# Tuning a nanobody against a cyanobacterial STAS domain protein

The target is a STAS domain-containing protein from Cyanobacteriota.

Target sequence: MTHSSFLQDELKIVEQIDGDQVILKLNGALSVTTVPYFRQAVQPFIDRKLSAIVLDFEGVTKIVSRGVGAAIDMAVQAKKQGGKLRLENVGKYGRSLYIQGVHLVAEVPELEGFEP

Starting nanobody binder, numbered sequentially: QVQLQESGGGLVQPGGSLRLSCAASGFTVSDSNMSWVRQAPGEGREWVSYIWADSDFIYYADSVKGRFTIARDNVKNTLYLLMDSLKSDDTAVYYCARTEVSDPDTDALIVRLVWGQGTQVTVSS

A model of the two together, with the target as the first chain:
Amino acid sequence: MTHSSFLQDELKIVEQIDGDQVILKLNGALSVTTVPYFRQAVQPFIDRKLSAIVLDFEGVTKIVSRGVGAAIDMAVQAKKQGGKLRLENVGKYGRSLYIQGVHLVAEVPELEGFEP
Amino acid sequence: QVQLQESGGGLVQPGGSLRLSCAASGFTVSDSNMSWVRQAPGEGREWVSYIWADSDFIYYADSVKGRFTIARDNVKNTLYLLMDSLKSDDTAVYYCARTEVSDPDTDALIVRLVWGQGTQVTVSS
């Protein structure tokens, strides 16, 4: 059972650990009601000092300002621990993430060379 | 209606200081992703600082790091940029910017920057 399965917004996270990296496949919304669950899911991998935490956005259906802020905070924390946050498959959210400055603190390969 | 009004610019000598203010109405600054942007004549826009709604992290461009400080006053609903050790390269129009999602129930593809009128900062001897 997901943490947010009884709320208006839901977020399900599937973990795939590969050595000193983890891929977190996000399915659903990064919203005010799901951000606490998102933070709880990411924090242990930051604490374990993994070299990379990869967020796979293919299944993301909504991102709000607080979701972006949470991603910023997690990226900064990962960097302080010697690792990094990388966002993949951002697709249609790429421009929004760029305008909100996510590429300044996280790796976003799809936005390399992006000009707004 | 969302509005941003910048003030506090002026003419200052190199090494001087200024405090820019951005009075906001129609939204809450502390719930928003906010930034300061500057543009010199004939140049592109430069994001000099970001402050995010759900993070303690504050971003500064390398060009201003250690000299500029972004801050919020939640009681006055105002964003500030405290500028110290000003240099001629800091001469620009400074804008306060807010990222706005047009409908909270739609995806974030429709993201709009809302800008004030800007305030001119001129650093010359």
């Amino acid at each position: 059972m997901t943490h947010s399965s009884f709320l208006q917004d839901e977020l399900k996270i599937v973990e795939q650990i590969d050595g000193d990296q983890v891929i977190l496949k996000l399915n659903g919304a990064l919203s005010v009601t799901t951000v606490p669950y998102f933070r709880q899911a990411v924090q242990p991998f930051i604490d374990r000092k993994l070299s990379a935490i990869v967020l796979d956005f293919e299944g993301v259906t909504k991102i709000v300002s607080r979701g972006v802020g949470a991603a910023i905070d997690m990226a900064v924390q990962a960097k302080k621990q010697g690792g990094k946050l990388r966002l993949e498959n951002v697709g249609k959210y790429g421009r929004s993430l760029y305008i909100q400055g996510v590429h300044l603190v996280a790796e976003v390969p799809e936005l390399e060379g992006f000009e707004p | 209606q969302v509005q941003l009004q910048e003030s506090g610019g002026g003419l200052v000598q190199p090494g001087g200081s200024l405090r820019l203010s951005c009075a906001a109405s129609g939204f809450t600054v502390s719930d928003s992703n906010m930034s300061w942007v500057r543009q010199a004549p004939g140049e592109g826009r430069e994001w000099v600082s970001y402050i995010w709604a759900d993070s303690d992290f504050i971003y500064y461009a390398d060009s201003v790091k250690g000299r500029f400080t972004i801050a919020r006053d939640n009681v006055k609903n105002t964003l500030y940029l405290l500028m110290d050790s000003l240099k001629s390269d800091d001469t620009a129009v400074y804008y306060c910017a807010r990222t706005e999602v047009s409908d909270p129930d739609t995806d974030a593809l429709i993201v709009r920057l809302v800008w004030g009128q800007g305030t001119q900062v001129t650093v010359s001897s």

All structures and binding outcomes here are computed predictions, not measurements.

## The patch around target I99 and L104

Round 1. Evaluate Y50→E/T106→N in the starting binder: better, worse or equivalent?

Result: Far worse, by prediction. Binder Y50 hydrogen-bonds to the target's I99 backbone and lies against its Q100, G101 and L104, while binder T106 only grazes the target. The variant cannot be placed reliably, perhaps because charge suits this patch poorly. The start remains the working design until a variant outranks it.

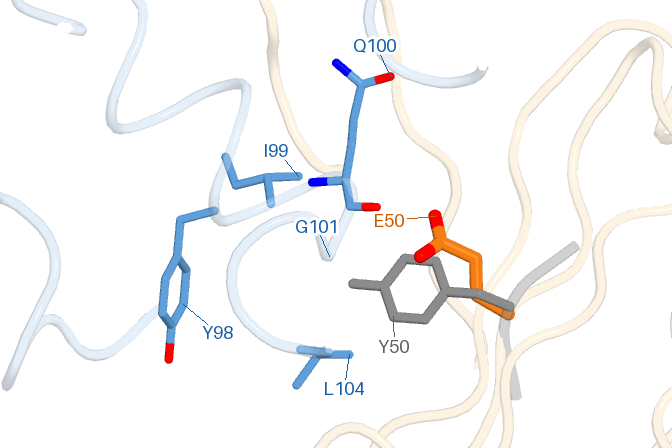
Y50→E near target I99, Q100 and L104, with the old side chain gray, the new one orange and target residues blue. In every panel, a dashed line is a polar contact in that particular model; the description keeps to bonds found in a majority of the models.

Round 2. If N33→H/Y59→N/V111→L were made, would binding suffer?

Result: Yes, predicted binding suffers greatly. In the working design, N33 hydrogen-bonds to target Q100, Y59 rests on target L104, and V111 meets target S96 and I99. The variant has no dependable pose to show which change matters.

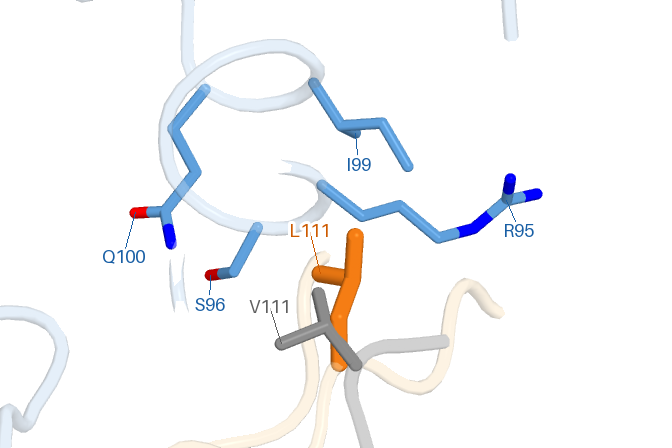
V111→L near target S96 and I99.

Round 3. Does Y50→S/D107→Y/V111→N reduce the binder's hold?

Result: Yes, the modelled hold is much reduced, with no clear placement. Binder D107 is peripheral, but Y50 and V111 both engage the stretch around target I99, where small polar replacements plausibly pack less well.

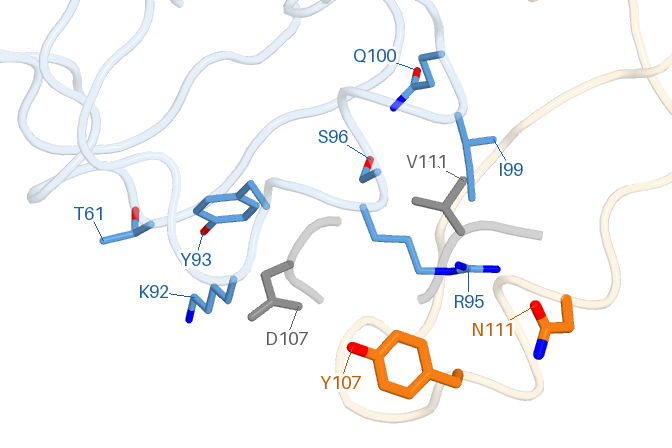
D107→Y/V111→N laid onto the earlier pose, near target Y93, S96 and I99.

## CDR3 beside target K92 and Y93

Round 4. Is Y59→F/L109→D better, worse or equivalent?

Result: About equivalent in predicted binding, so it is not kept. Binder F59 still covers target L104, suggesting the tyrosine hydroxyl is dispensable. D109 gives up leucine's contacts with target K92 and Y93, while a shifted pose brings binder N33 to target S65.

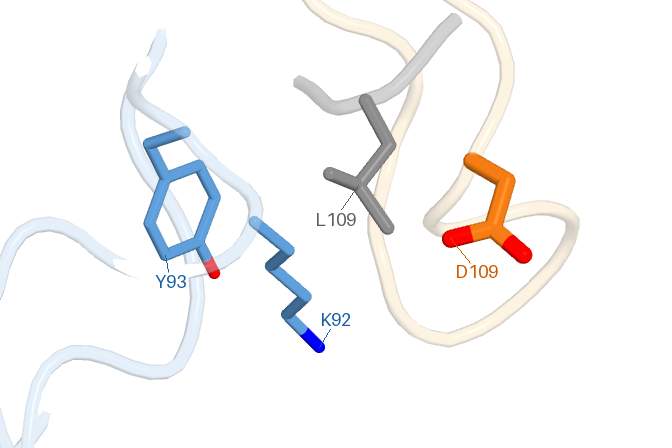
L109→D beside target K92 and Y93.

Round 5. Would binding suffer with D107→E/V111→G?

Result: No, it is predicted to improve, and this becomes the working design. Binder E107 only brushes target K92, and G111 loses valine's packing. The pose moves, letting binder N33 hydrogen-bond to the target's S65 backbone, but the contacts do not clearly explain the gain.

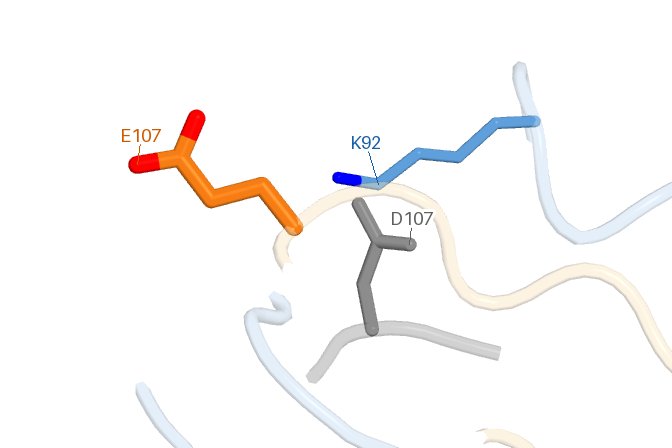
D107→E near target K92, with the old binder laid onto the new pose.

## The surface around target Q100

Round 6. Does S32→L/Y50→Q loosen the hold?

Result: No, the predicted hold is about the same, and the working design stays. Binder Q50 keeps contact with target L104 and bonds to the target's Q100 backbone, so a ring seems optional here. L32 finds no steady partner. The binder shifts, losing its D31 salt bridge to target R66 but bringing its framework onto target P116.

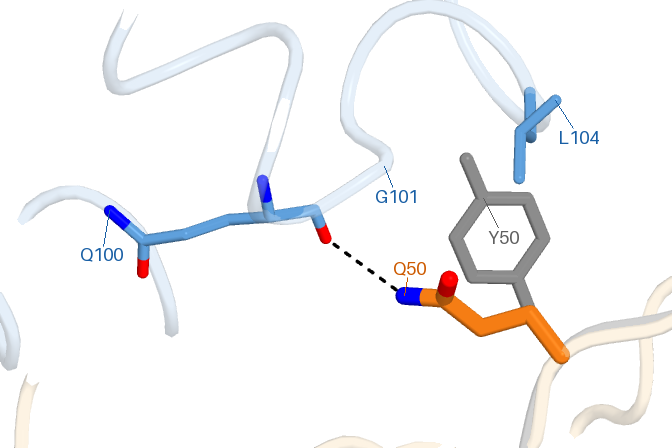
Y50→Q near target Q100 and L104, with the old binder laid onto the new pose.

Round 7. Evaluate W52→V/E107→Y/L109→V: better, worse or equivalent?

Result: A far worse predicted binder. Its large W52 ring spans target I72 and G101 and bonds to the target's Q100 backbone, whereas valine scarcely reaches I72 in a shifted pose. Binder positions 107 and 109 touch only lightly beforehand, making the lost tryptophan the likeliest cause.

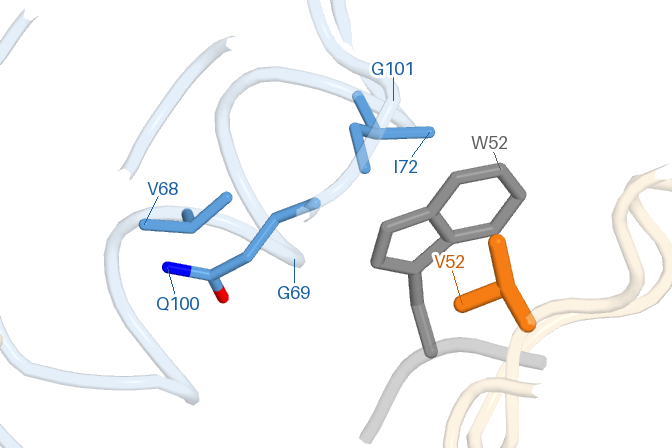
W52→V near target I72, Q100 and G101.

Round 8. If N33→M/L109→N/L113→V were made, would binding suffer?

Result: Yes, severely in the model, which finds no trustworthy pose. Methionine cannot reproduce binder N33's hydrogen bonds to target S65 and Q100, and shortening L113 may weaken packing against target I99. Binder L109 has little contact to lose.

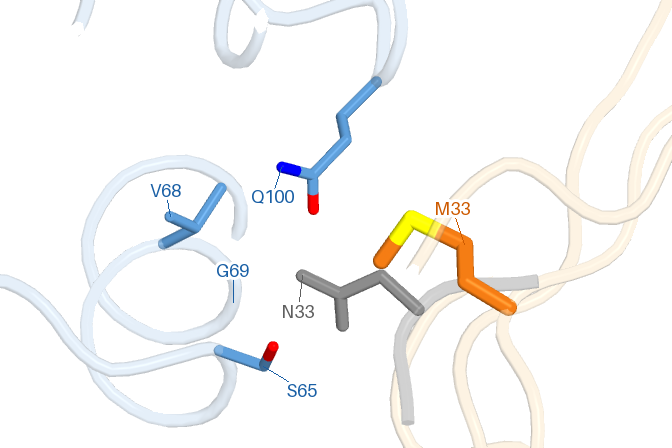
N33→M near target S65 and Q100.

Round 9. Does W52→Q/I110→Q/L113→A weaken the hold?

Result: Yes, the computed hold is far weaker, and the pose shifts. Binder Q52 retains target I72 but loses target G101 and the Q100 backbone bond. A113 hardly reaches target I99, and position 110 has no steady contact either way. Lost hydrophobic bulk is a plausible cause.

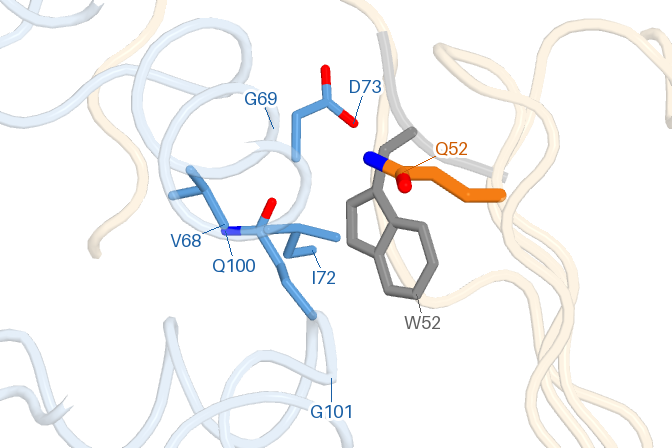
W52→Q near target I72, Q100 and G101.

## CDR2 and target R39 and R66

Round 10. Is Y50→E/D54→N/L109→P better, worse or equivalent?

Result: Far worse, with no reliable predicted complex. Neutral asparagine cannot keep binder D54's salt bridges to target R39 and R66. Glutamate again replaces binder Y50, and proline may distort CDR3, so no single change can be blamed.

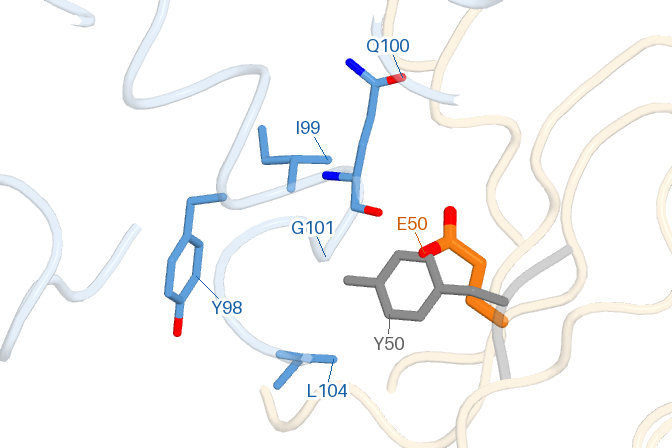
Y50→E near target I99, Q100 and L104.

Round 11. Would D54→E/E107→D make binding suffer?

Result: No, predicted binding improves, and both changes enter the working design. Binder E54 keeps the salt bridges to target R39 and R66 and also meets target G69, perhaps through its longer reach. Binder D107 has no steady contact, though it may still contribute.

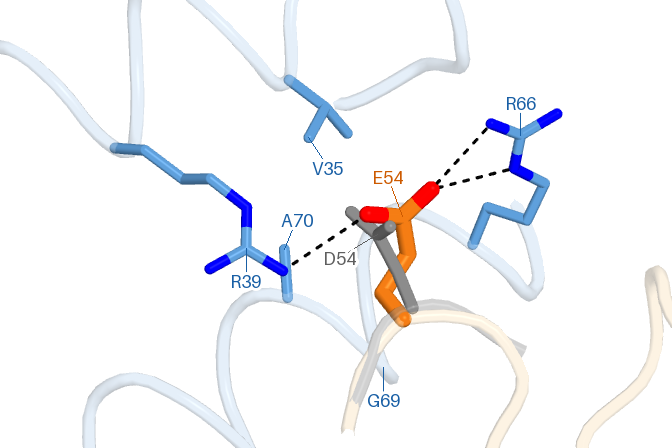
D54→E near target R39, R66 and G69.

Round 12. Does E54→D/Y59→R reduce the hold?

Result: Yes, the predicted hold is reduced. Binder R59 lies against target L104 and V105, but the pose moves, D54 leaves the target arginines, and binder N33 and S55 lose hydrogen bonds. Aspartate reaches those arginines in earlier designs, so length alone is unlikely to explain this.

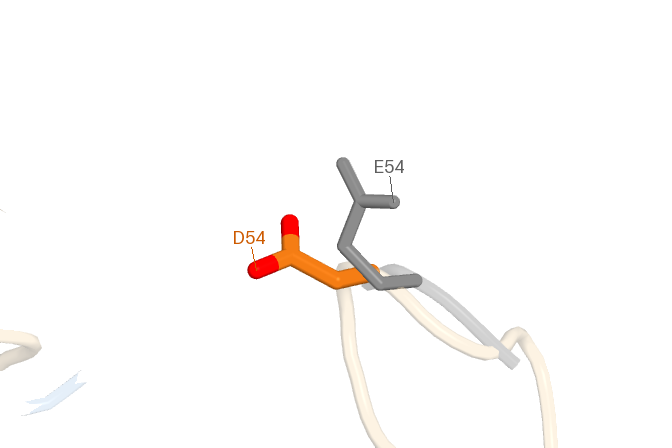
E54→D, with the old binder laid onto the new pose and no target residue close enough to draw.

Round 13. Evaluate W52→I/E54→Y/I110→N: better, worse or equivalent?

Result: Far worse in the prediction. In a shifted pose, binder I52 keeps only target I72, while Y54 and N110 have no steady partners. Losing the tryptophan's reach together with the salt bridges probably accounts for the drop.

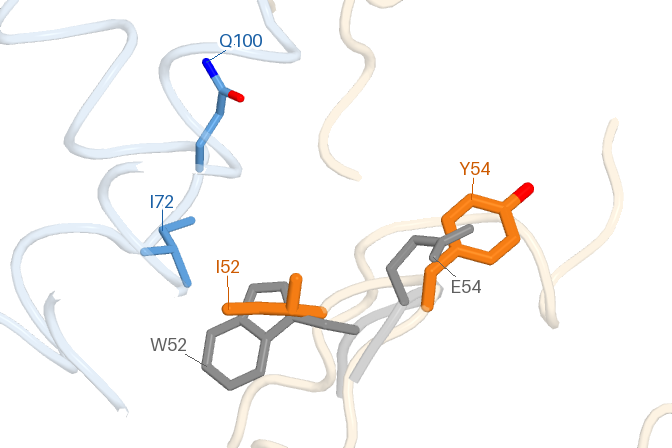
W52→I/E54→Y with target I72 and Q100, the old binder laid onto the new pose.

Round 14. If E54→A/T106→V were made, would binding suffer?

Result: Yes, it is expected to suffer. Binder A54 keeps its backbone bond to target R39 and still touches target R66, but cannot form salt bridges. V106 merely skims target I63 to S65, so the missing charge is the likelier cause.

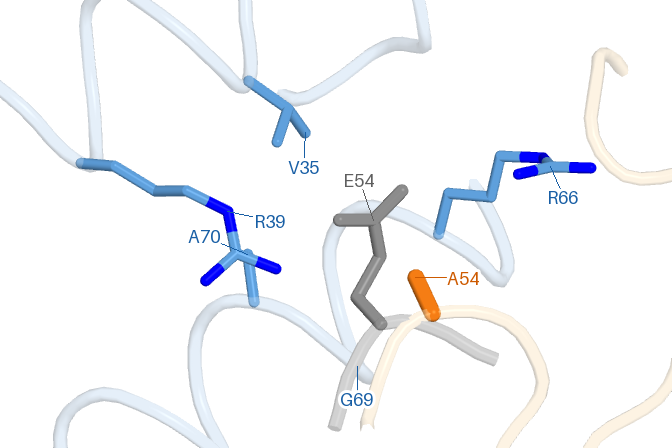
E54→A near target R39 and R66.

## Target R66, Y93 and L104

Round 15. Does S55→V/P104→D/G111→V loosen the hold?

Result: No, the modelled hold becomes firmer, and this is now the working design. Binder D104 forms a salt bridge to target R66 and backbone bonds with target S65 and R66. V55 trades a hydrogen bond to target D73 for nonpolar contact with target I72, and V111 settles on target I99 and Q100. The pose shifts, engaging the binder's framework but costing its N33 hydrogen bonds, so no change earns sole credit.

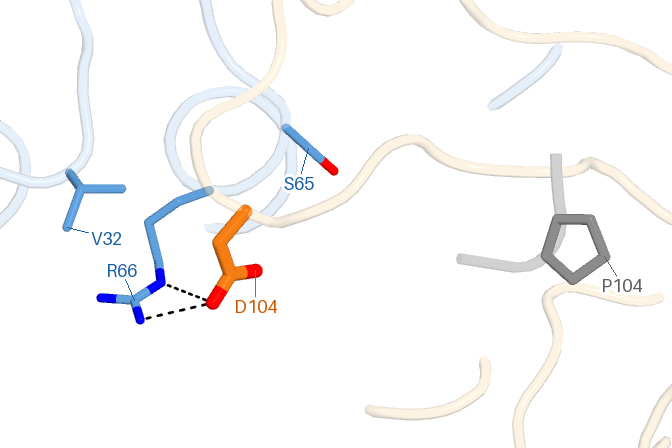
P104→D near target S65 and R66, with the old binder laid onto the new pose.

Round 16. Is F57→Q/Y59→D/D107→F better, worse or equivalent?

Result: Far worse, with no convincing predicted pose. Binder F57 and Y59 cover a largely hydrophobic surface including target V76, L104 and V105, which probably suits polar replacements poorly. Phenylalanine also cannot make binder D107's hydrogen bond to target Y93.

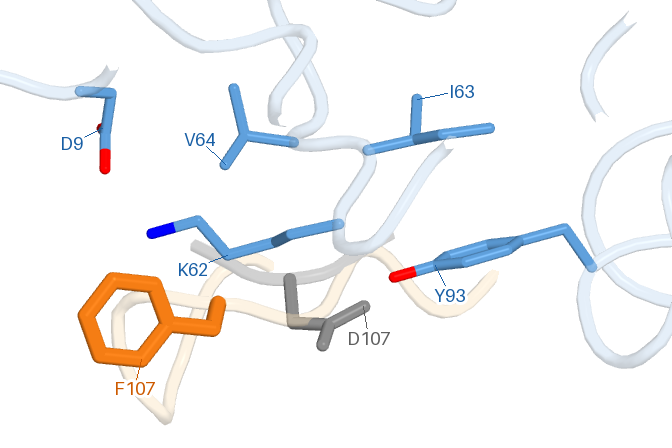
D107→F laid onto the earlier pose, near target I63 and Y93.

Round 17. Would binding suffer with Y59→K/D104→T?

Result: Yes, predicted binding falls sharply. Binder K59 still meets target L104 but puts a like charge near target K79. Binder T104 loses the salt bridge to target R66 and the neighboring backbone bonds. Either could matter.

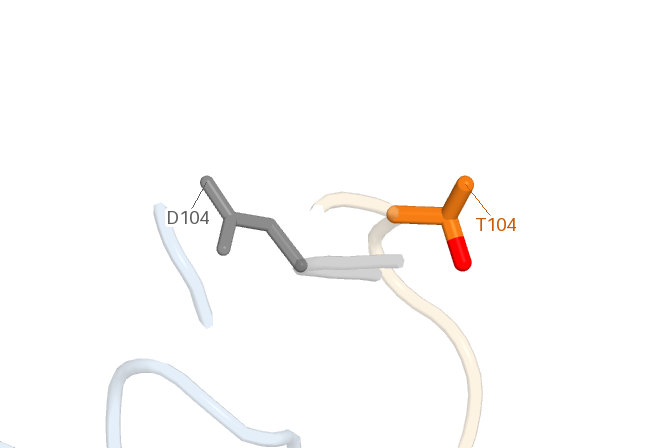
D104→T, with the old binder laid onto the new pose and no target residue close enough to draw.

Round 18. Does Y59→Q/D103→N/V111→I weaken the hold?

Result: Yes, the computed hold is much weaker. Local contacts explain little: binder Q59 still meets target L104, I111 still covers target I99, and position 103 loses only a glancing touch. The unchanged binder D104 loses its salt bridge to target R66, which may be the cost.

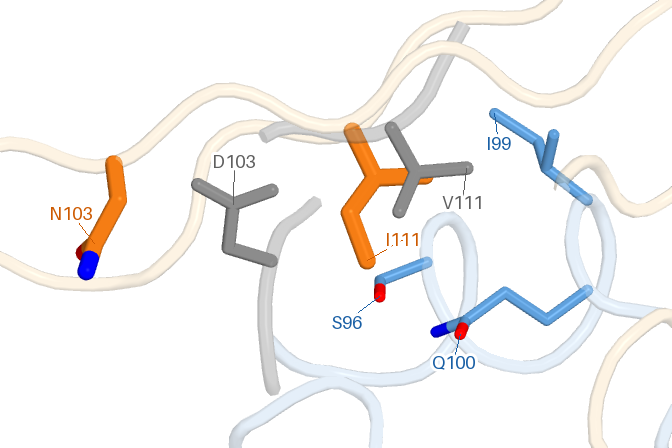
D103→N/V111→I with target S96, I99 and Q100.

## The whole interface

The best design comes from round 15 and is predicted to bind far better than the start. Positions 107 and 111 return to their starting residues, leaving D54→E/S55→V/P104→D as the net changes.

Final sequence: QVQLQESGGGLVQPGGSLRLSCAASGFTVSDSNMSWVRQAPGEGREWVSYIWAEVDFIYYADSVKGRFTIARDNVKNTLYLLMDSLKSDDTAVYYCARTEVSDDDTDALIVRLVWGQGTQVTVSS

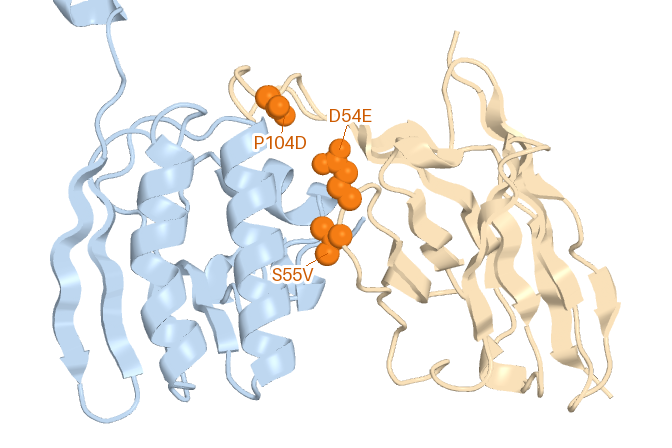
The final complex, with the target pale blue, the binder pale orange and side chains that differ from the start as orange spheres.

The predictions favor aromatic binder residues at 52, 57 and 59 over the target's I72, V76, L104 and V105. Binder position 50 suits tyrosine and, in one combination, glutamine, both neutral and able to bond to the target backbone. Nonpolar binder V111 and L113 cover target I99, while framework V37, R45, W47 and W115 gather around target P116.

They also favor an acidic side chain facing target R66. Binder position 54 supplies it in earlier poses and D104 in the final one, where CDR3 also makes backbone bonds with target I63 and S65.

The patterns to avoid, each inferred from combined changes, are shrinking binder W52 or L113, placing glutamate or serine at 50, swapping the ring at 59 for a polar or charged side chain, and removing the acid that meets target R66.